# A Nanobody against an HD Domain Protein: Meeting Acid, Base and Grease on One Surface

How does a binder hold a surface that is acidic, basic and greasy within a few residues? The target here is an HD domain protein from Oscillospiraceae, and the binder is a nanobody. Its site on the target combines aspartates and glutamates, nearby lysines and an arginine, and nonpolar side chains between them. A binder must bury the nonpolar parts without stranding a charge or setting like charges side by side.

The structures and the outcomes below are all computed, not measured: plausible, but untested. Residues are numbered sequentially along each chain, not by an antibody scheme.

Target sequence: MDELTKAYFFAQKAHLGQVDKGGNDYFLHPLAVSGKVKEIPLKVIALLHDVIEDTIFTADDLKSVGFSERTILAVMALSRKGDESYDDYLLRLSTNQDAVIVKIADLEHNADLSRISAPTQKDFARTQKYRAKLCFLKKIQKSV

Starting binder sequence: EVQLVESGGGLVQAGGSLRLSCVASGITVRDALLAWYRQPPGNERDWVATISERRILYADSVKGRFTVSRDNAKNTLYLQMNSLEPEDTATYYCWDINNDIWGQGTLVTVSS

A model of the two together, with the target as the first chain:
């Protein structure tokens, strides 16, 4: 089984029973983020990017399934630690090039107001914060 | 209202040092996500460094020569620039990333 197919089914299983704020299957989020990146290794990372953060599975579990070190290191970089502020997390992940590319795709997906029928003031404010972080990450991507 | 005011720019000879200041109001510098950028004449803004509460990240072009620090009592962000080269000539800006607020900049000219 190739790494992409393995990542698809692992992430689907790992997120089973989780829902987003709209009550939709949470797995649709990593699937959408995977669709925003072109390279197969980045699609694998995108599918797995919330597994460590949002499920019971660990980096050791990903290793046992046979994911590459590149994949595991990027997923670990994308996983916010329990005592880590979001801004500290953002700077930490910025040292991994694969993580930056996937986080940009993640923020672009989250900032997409066309997905929201009848956006509220909170939706606009949240999107503005995502856009500022996107601008920063895109500048780092060019410099690294 | 967030405001950022840069100062400390000027003319300096190659090999020299200069310290820039960015005085903030409307935010607390201690834990804000702040950056230094520079715009060389006729060019786009280039990233220099970013600081969060517990982390600092530098562009490769300035690593080892520039140091970001802050004084929480004065609510001020600093950029210490050492071993300056003519290529460091630019207008330097501080940026509050989360609020998307820029200062007006301070000009640094490095003569050979």

## The starting interface

In the starting model, the binder's CDR2 lies along the target's Asp88, Leu91 and Arg92. Binder Leu33, in CDR1, rests against target Asp87. The binder's CDR3 supplies Trp95 and Ile97, which cover target Phe136, and Asn98, which hydrogen-bonds to target Asp87. This design is the first reference, and each candidate is compared with the reference current at that point.

## The CDR2 edge, the CDR3 tip and the CDR1 side chain

Note: E53Q is expected to weaken the complex with the target severely, so the reference stays. Binder Glu53, in CDR2, sits near target Asp88, negative beside negative. Gln53 removes that clash of charge, and its backbone hydrogen-bonds to Asp88. Binder Leu33 and Ser52 also gain contact with target Leu91. These contacts look favorable, so they do not explain the predicted loss.

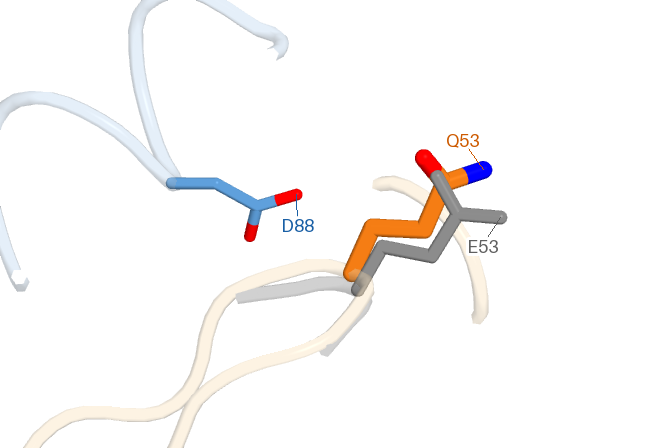
Close-up of E53Q, with the old side chain gray, the new one orange and the target's Asp88 blue. These views use one predicted model apiece and draw its polar contacts as dashes; only those that persist from model to model count as bonds in the text.

If I97P were made, binding of this binder to the target would probably be improved, and this candidate becomes the new reference. Position 97, in CDR3, lies against target Phe136 both before and after the mutation. Elsewhere, binder Leu33 now reaches Phe136 and binder Leu57 touches target Leu91 and Thr95, while binder Tyr37 loses target Lys139. Proline is stiffer than isoleucine, which may matter, but the contact at 97 does not itself account for the gain.

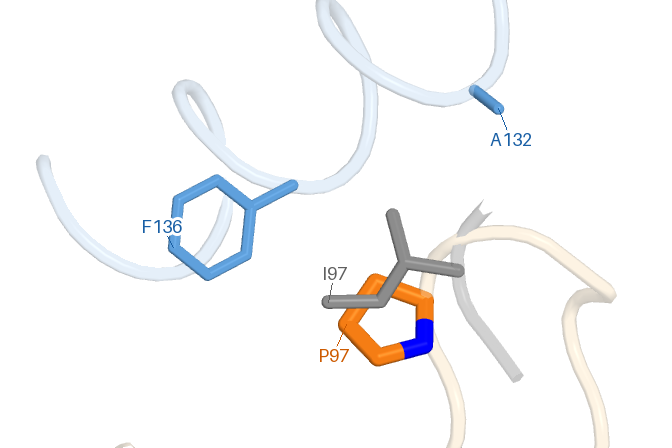
Close-up of I97P, with the target's Ala132 and Phe136 drawn.

What happens to predicted binding with L33V is that it goes down sharply, and the reference is kept. In the reference, binder Leu33 lies against target Asp87 and Phe136. With Val33 the model does not settle on a reliable placement, so no new contacts can be read. Valine is also nonpolar but smaller, and may fill the space less well.

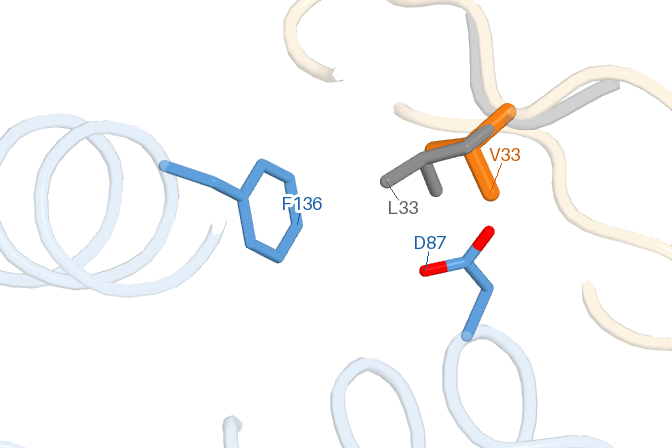
Close-up of L33V, laid onto the earlier design's pose, with the target's Asp87 and Phe136 drawn.

R55Y may render the binder, relative to the reference, more potent at binding the target, according to the model; it is carried forward as the new reference. Binder Arg55, in CDR2, leans on target Asp88, Leu91 and Arg92. Tyr55 keeps all three contacts and adds a hydrogen bond to target Glu84. Binder Ser52 also meets Leu91, and binder Arg54 meets Asp88. An uncharged aromatic ring probably suits the neighborhood of Arg92 better than a second positive charge does.

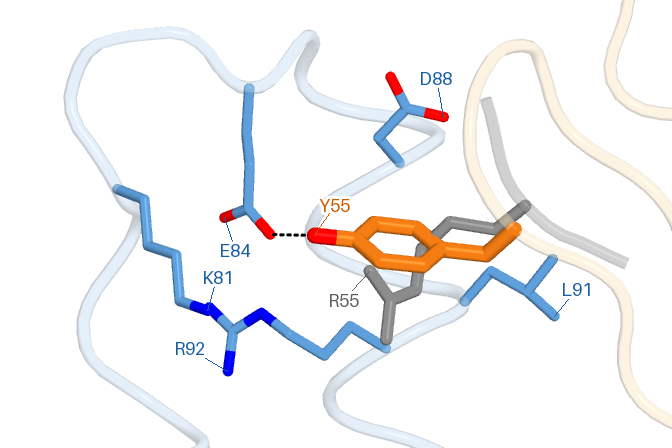
Close-up of R55Y, with the target's Lys81, Glu84, Asp88, Leu91 and Arg92 drawn.

Taken alone, the N98E variant may well bind the target far less tightly than the reference, which therefore stands. Binder Asn98, in CDR3, hydrogen-bonds to both target Asp87 and target Lys133. Glu98 forms a salt bridge with Lys133 but brings a negative charge close to Asp87. Binder Leu33 gains contact with target Leu91. The repulsion from Asp87 probably costs more than the salt bridge returns.

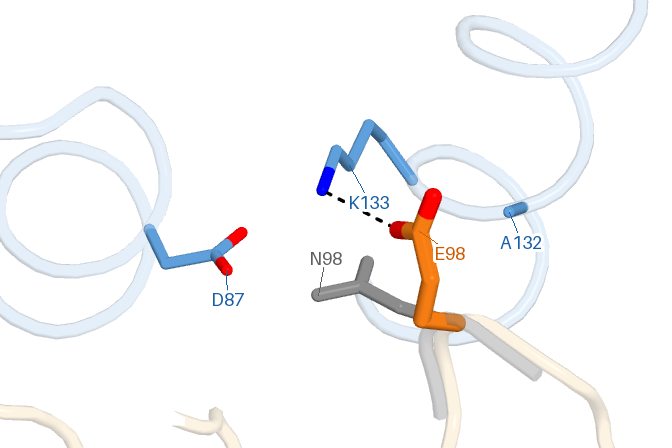
Close-up of N98E, with the target's Asp87, Ala132 and Lys133 drawn.

## The CDR1 side chain, the CDR3 aromatic and the CDR3 tip

Note: L33S is expected to weaken the complex with the target by a wide margin, leaving the reference in place. Ser33 still touches target Asp87 and Phe136, and even hydrogen-bonds to Asp87. The framework shifts too: binder Tyr37 and Arg45 pick up contacts near target Lys139 and Val144. Meanwhile, binder Thr50 loses Phe136, Ser52 loses Leu91 and Trp95 loses Cys135. A small polar side chain is probably a poor substitute for leucine's nonpolar bulk beside Phe136.

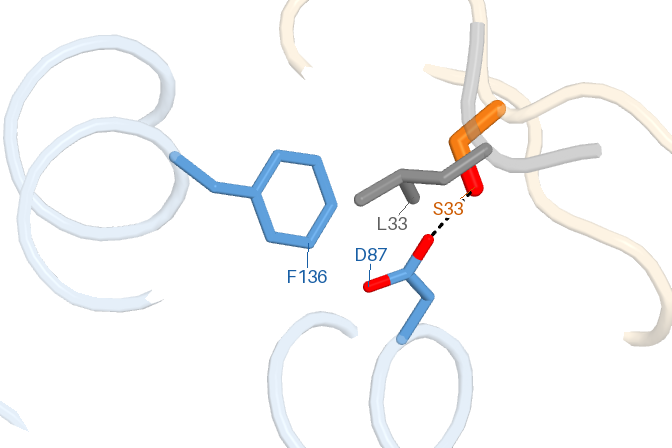
Close-up of L33S, with the target's Asp87 and Phe136 drawn.

If L33G were made, binding of this binder to the target would probably be badly compromised, and the reference does not change. Glycine takes away the whole side chain that meets target Asp87 and Phe136. The model gives no dependable arrangement for this variant. The likely reason is simply the missing nonpolar bulk.

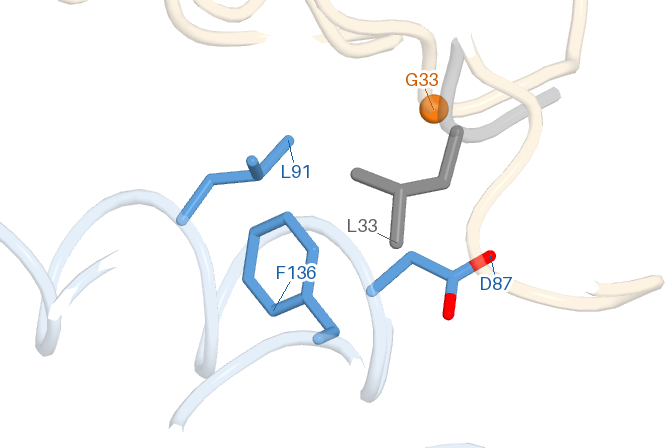
Close-up of L33G, with the target's Asp87, Leu91 and Phe136 drawn.

What happens to predicted binding with W95M is that it goes down, so the reference remains. Binder Trp95, in CDR3, covers target Cys135, Phe136 and Lys139. Met95 holds no lasting contact with the target, and binder Ser52 and Leu57 lose Leu91 and Thr95 respectively. Methionine is nonpolar but smaller than tryptophan, and probably cannot cover the same area.

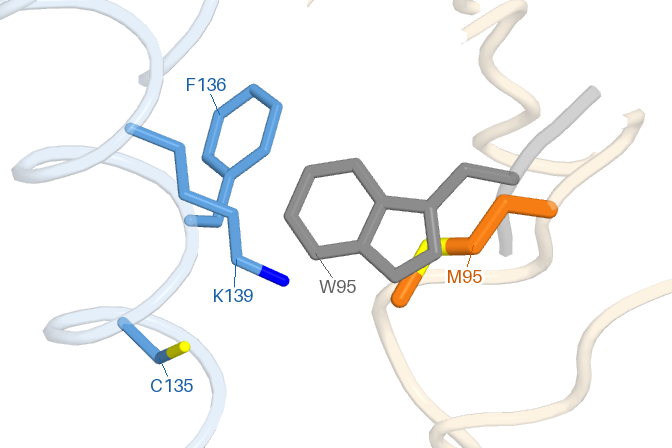
Close-up of W95M, with the target's Cys135, Phe136 and Lys139 drawn.

P97I may render the binder, relative to the reference, less potent at binding the target, again as a prediction; the reference keeps Pro97. This mutation restores the starting residue, now in the presence of Tyr55. Ile97 meets target Phe136 just as Pro97 does. The preference for proline thus appears with either residue at 55, though the contacts still do not explain it.

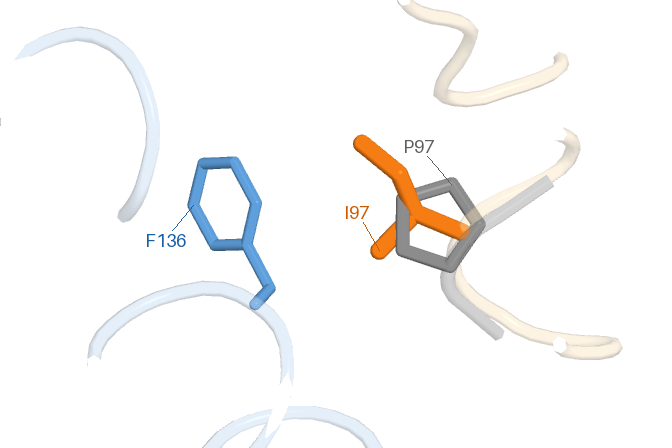
Close-up of P97I, with the target's Phe136 drawn.

Taken alone, the L33R variant may well bind the target much less tightly than the reference, which is retained. Arginine could in principle attract target Asp87, yet the model offers no trustworthy placement for it. A long, charged side chain is probably ill suited to the place where leucine meets nonpolar Phe136.

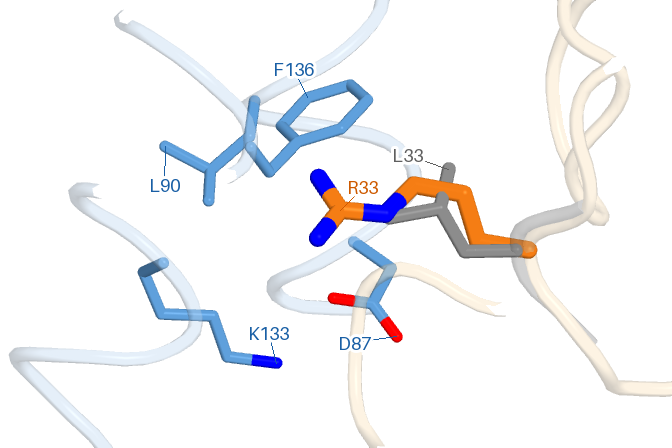
Close-up of L33R, laid onto the earlier design's pose, with the target's Asp87, Leu90, Lys133 and Phe136 drawn.

Note: N98D is expected to weaken the complex with the target, and the reference is unchanged. Like glutamate, Asp98 trades the hydrogen bonds of Asn98 for a salt bridge with target Lys133 and a like charge near target Asp87. The predicted loss is plain, though smaller than with N98E. Repulsion from Asp87 is again the probable cause.

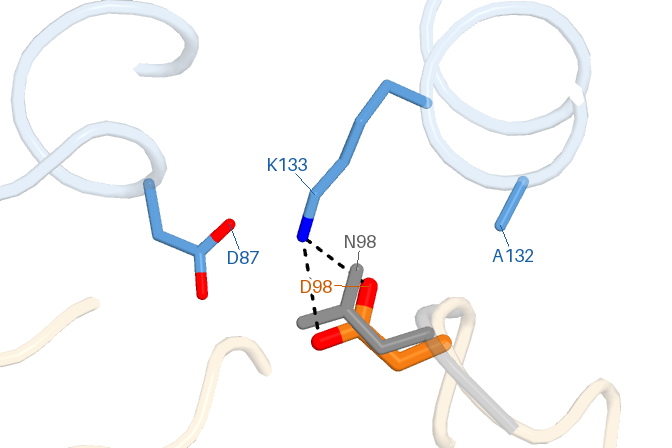
Close-up of N98D, with the target's Asp87, Ala132 and Lys133 drawn.

If L33F were made, binding of this binder to the target would probably be compromised, so Leu33 stays in the reference. Phe33 still lies against target Asp87 and Phe136, and binder Leu57 gains target Ser94. The contacts show no loss. Phenylalanine is larger than leucine, and the extra size may fit less comfortably.

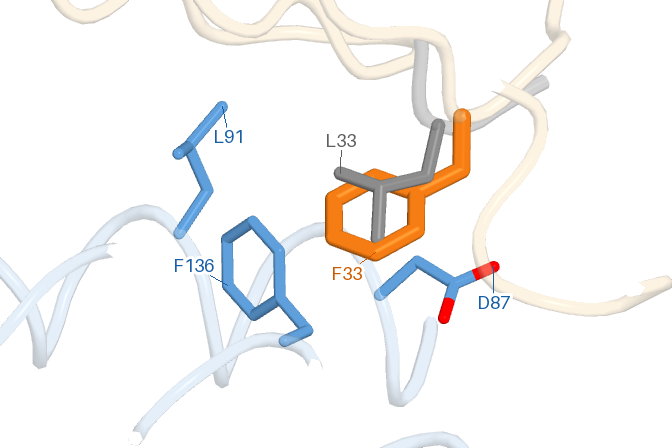
Close-up of L33F, with the target's Asp87, Leu91 and Phe136 drawn.

What happens to predicted binding with W95F is that it goes down, and the reference holds. Phe95 keeps only a faint touch on target Lys139, losing Cys135 and Phe136. Binder Ser52 and Leu57 again lose Leu91 and Thr95. Phenylalanine is aromatic but smaller, so tryptophan's size probably matters here.

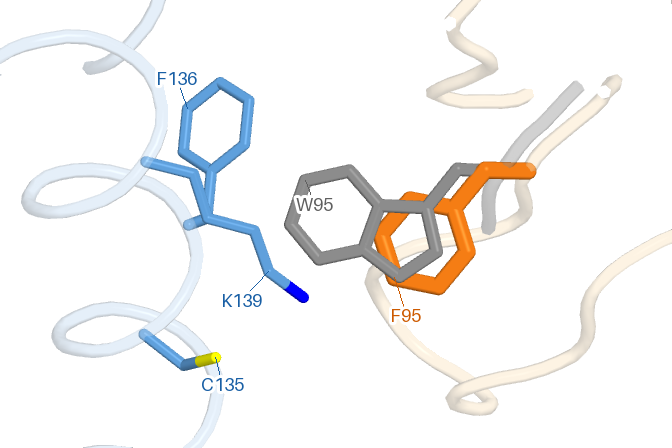
Close-up of W95F, with the target's Cys135, Phe136 and Lys139 drawn.

## The CDR2 loop

R54E may render the binder, relative to the reference, far less potent at binding the target, by the model's estimate; Arg54 is kept. The side chain of binder Arg54 forms a salt bridge with target Asp83 and a hydrogen bond to that residue's backbone. Glu54 loses both and puts a negative charge near target Asp88, although the binder's own backbone hydrogen bond to Asp88 survives. Reversing the charge beside an acidic patch is the likely fault.

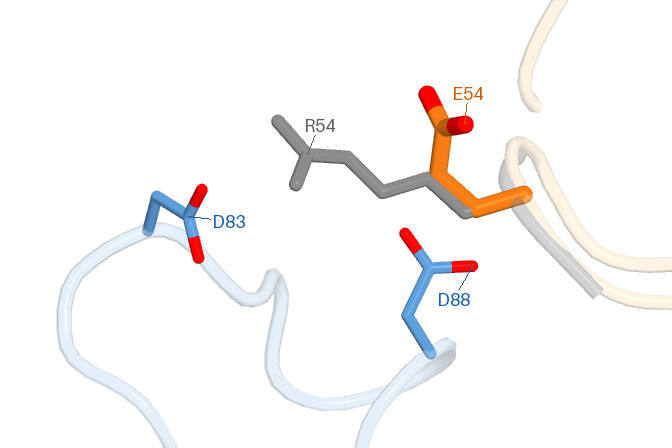
Close-up of R54E, with the target's Asp83 and Asp88 drawn.

Taken alone, the S52R variant may well bind the target far less tightly than the reference, which stays as it is. Binder Ser52 hydrogen-bonds to target Asp88 and touches Leu91. With Arg52 the model finds no convincing placement. Arginine is much larger than serine, and probably too bulky here, despite the acidic neighbors.

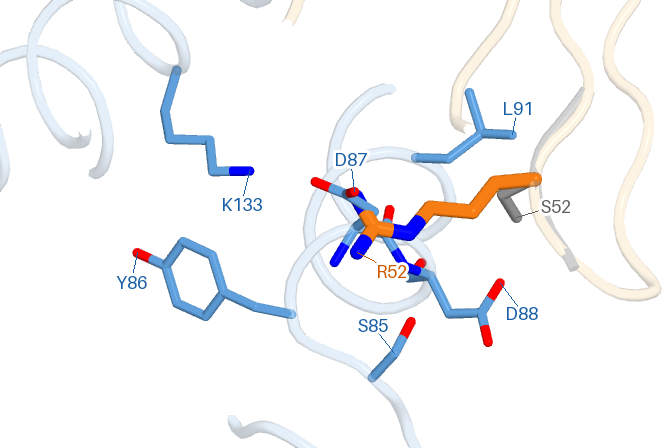
Close-up of S52R, laid onto the earlier design's pose, with the target's Ser85, Tyr86, Asp87, Asp88, Leu91 and Lys133 drawn.

Note: I56L is expected to leave the complex with the target about unchanged, and the reference is not replaced. Binder residue 56 only grazes target Leu91, before and after. Isoleucine and leucine are equally nonpolar and alike in size, so little is probably at stake.

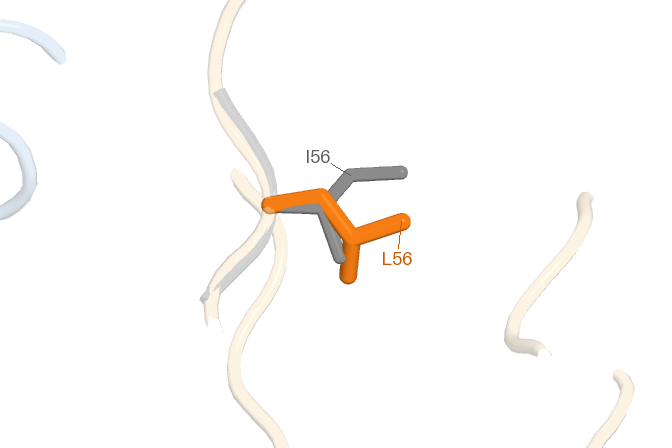
Close-up of I56L, where no target residue is close enough to be drawn.

The best design overall is therefore the reference carrying I97P and R55Y, predicted to bind far better than the starting binder.

Final binder sequence: EVQLVESGGGLVQAGGSLRLSCVASGITVRDALLAWYRQPPGNERDWVATISERYILYADSVKGRFTVSRDNAKNTLYLQMNSLEPEDTATYYCWDPNNDIWGQGTLVTVSS

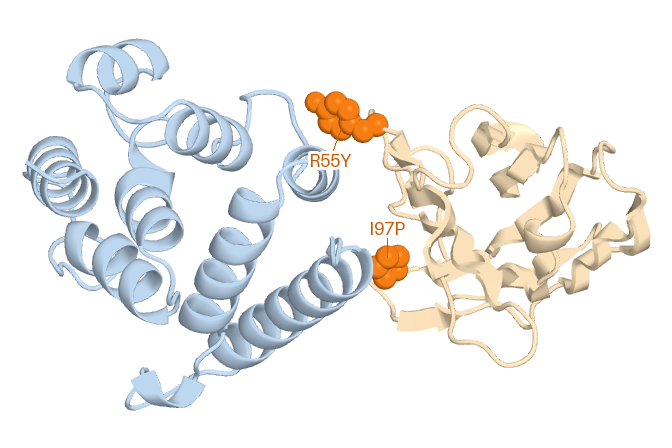
The whole final complex, with the target pale blue, the binder pale orange and the side chains that differ from the start as orange spheres.

## What this target wants from a binder

The predictions favor nonpolar bulk of a specific size around target Phe136. At binder position 33 they favor leucine: valine, glycine, serine, arginine and phenylalanine all score as losses, with phenylalanine's the smallest. At 95 they favor tryptophan over methionine and phenylalanine, probably because its breadth covers Cys135, Phe136 and Lys139. At 97 proline is preferred to isoleucine, for reasons the contacts leave open.

Along the acidic edge, the predictions favor a positive side chain at 54, facing target Asp83, and a small polar one at 52, beside Asp88. At 55, tyrosine is preferred to arginine. At 98, neutral asparagine serves both Asp87 and Lys133, whereas either acid is expected to cost binding. Position 56 seems tolerant of a similar nonpolar residue.

What to avoid, then, is added negative charge near Asp87 or Asp88, and arginine at 33 or 52, where attraction to nearby acids does not appear to rescue it. Glu53 is a caution against applying the charge rule blindly: it sits near Asp88, yet replacing it with glutamine is predicted to be very costly, and the contacts do not say why.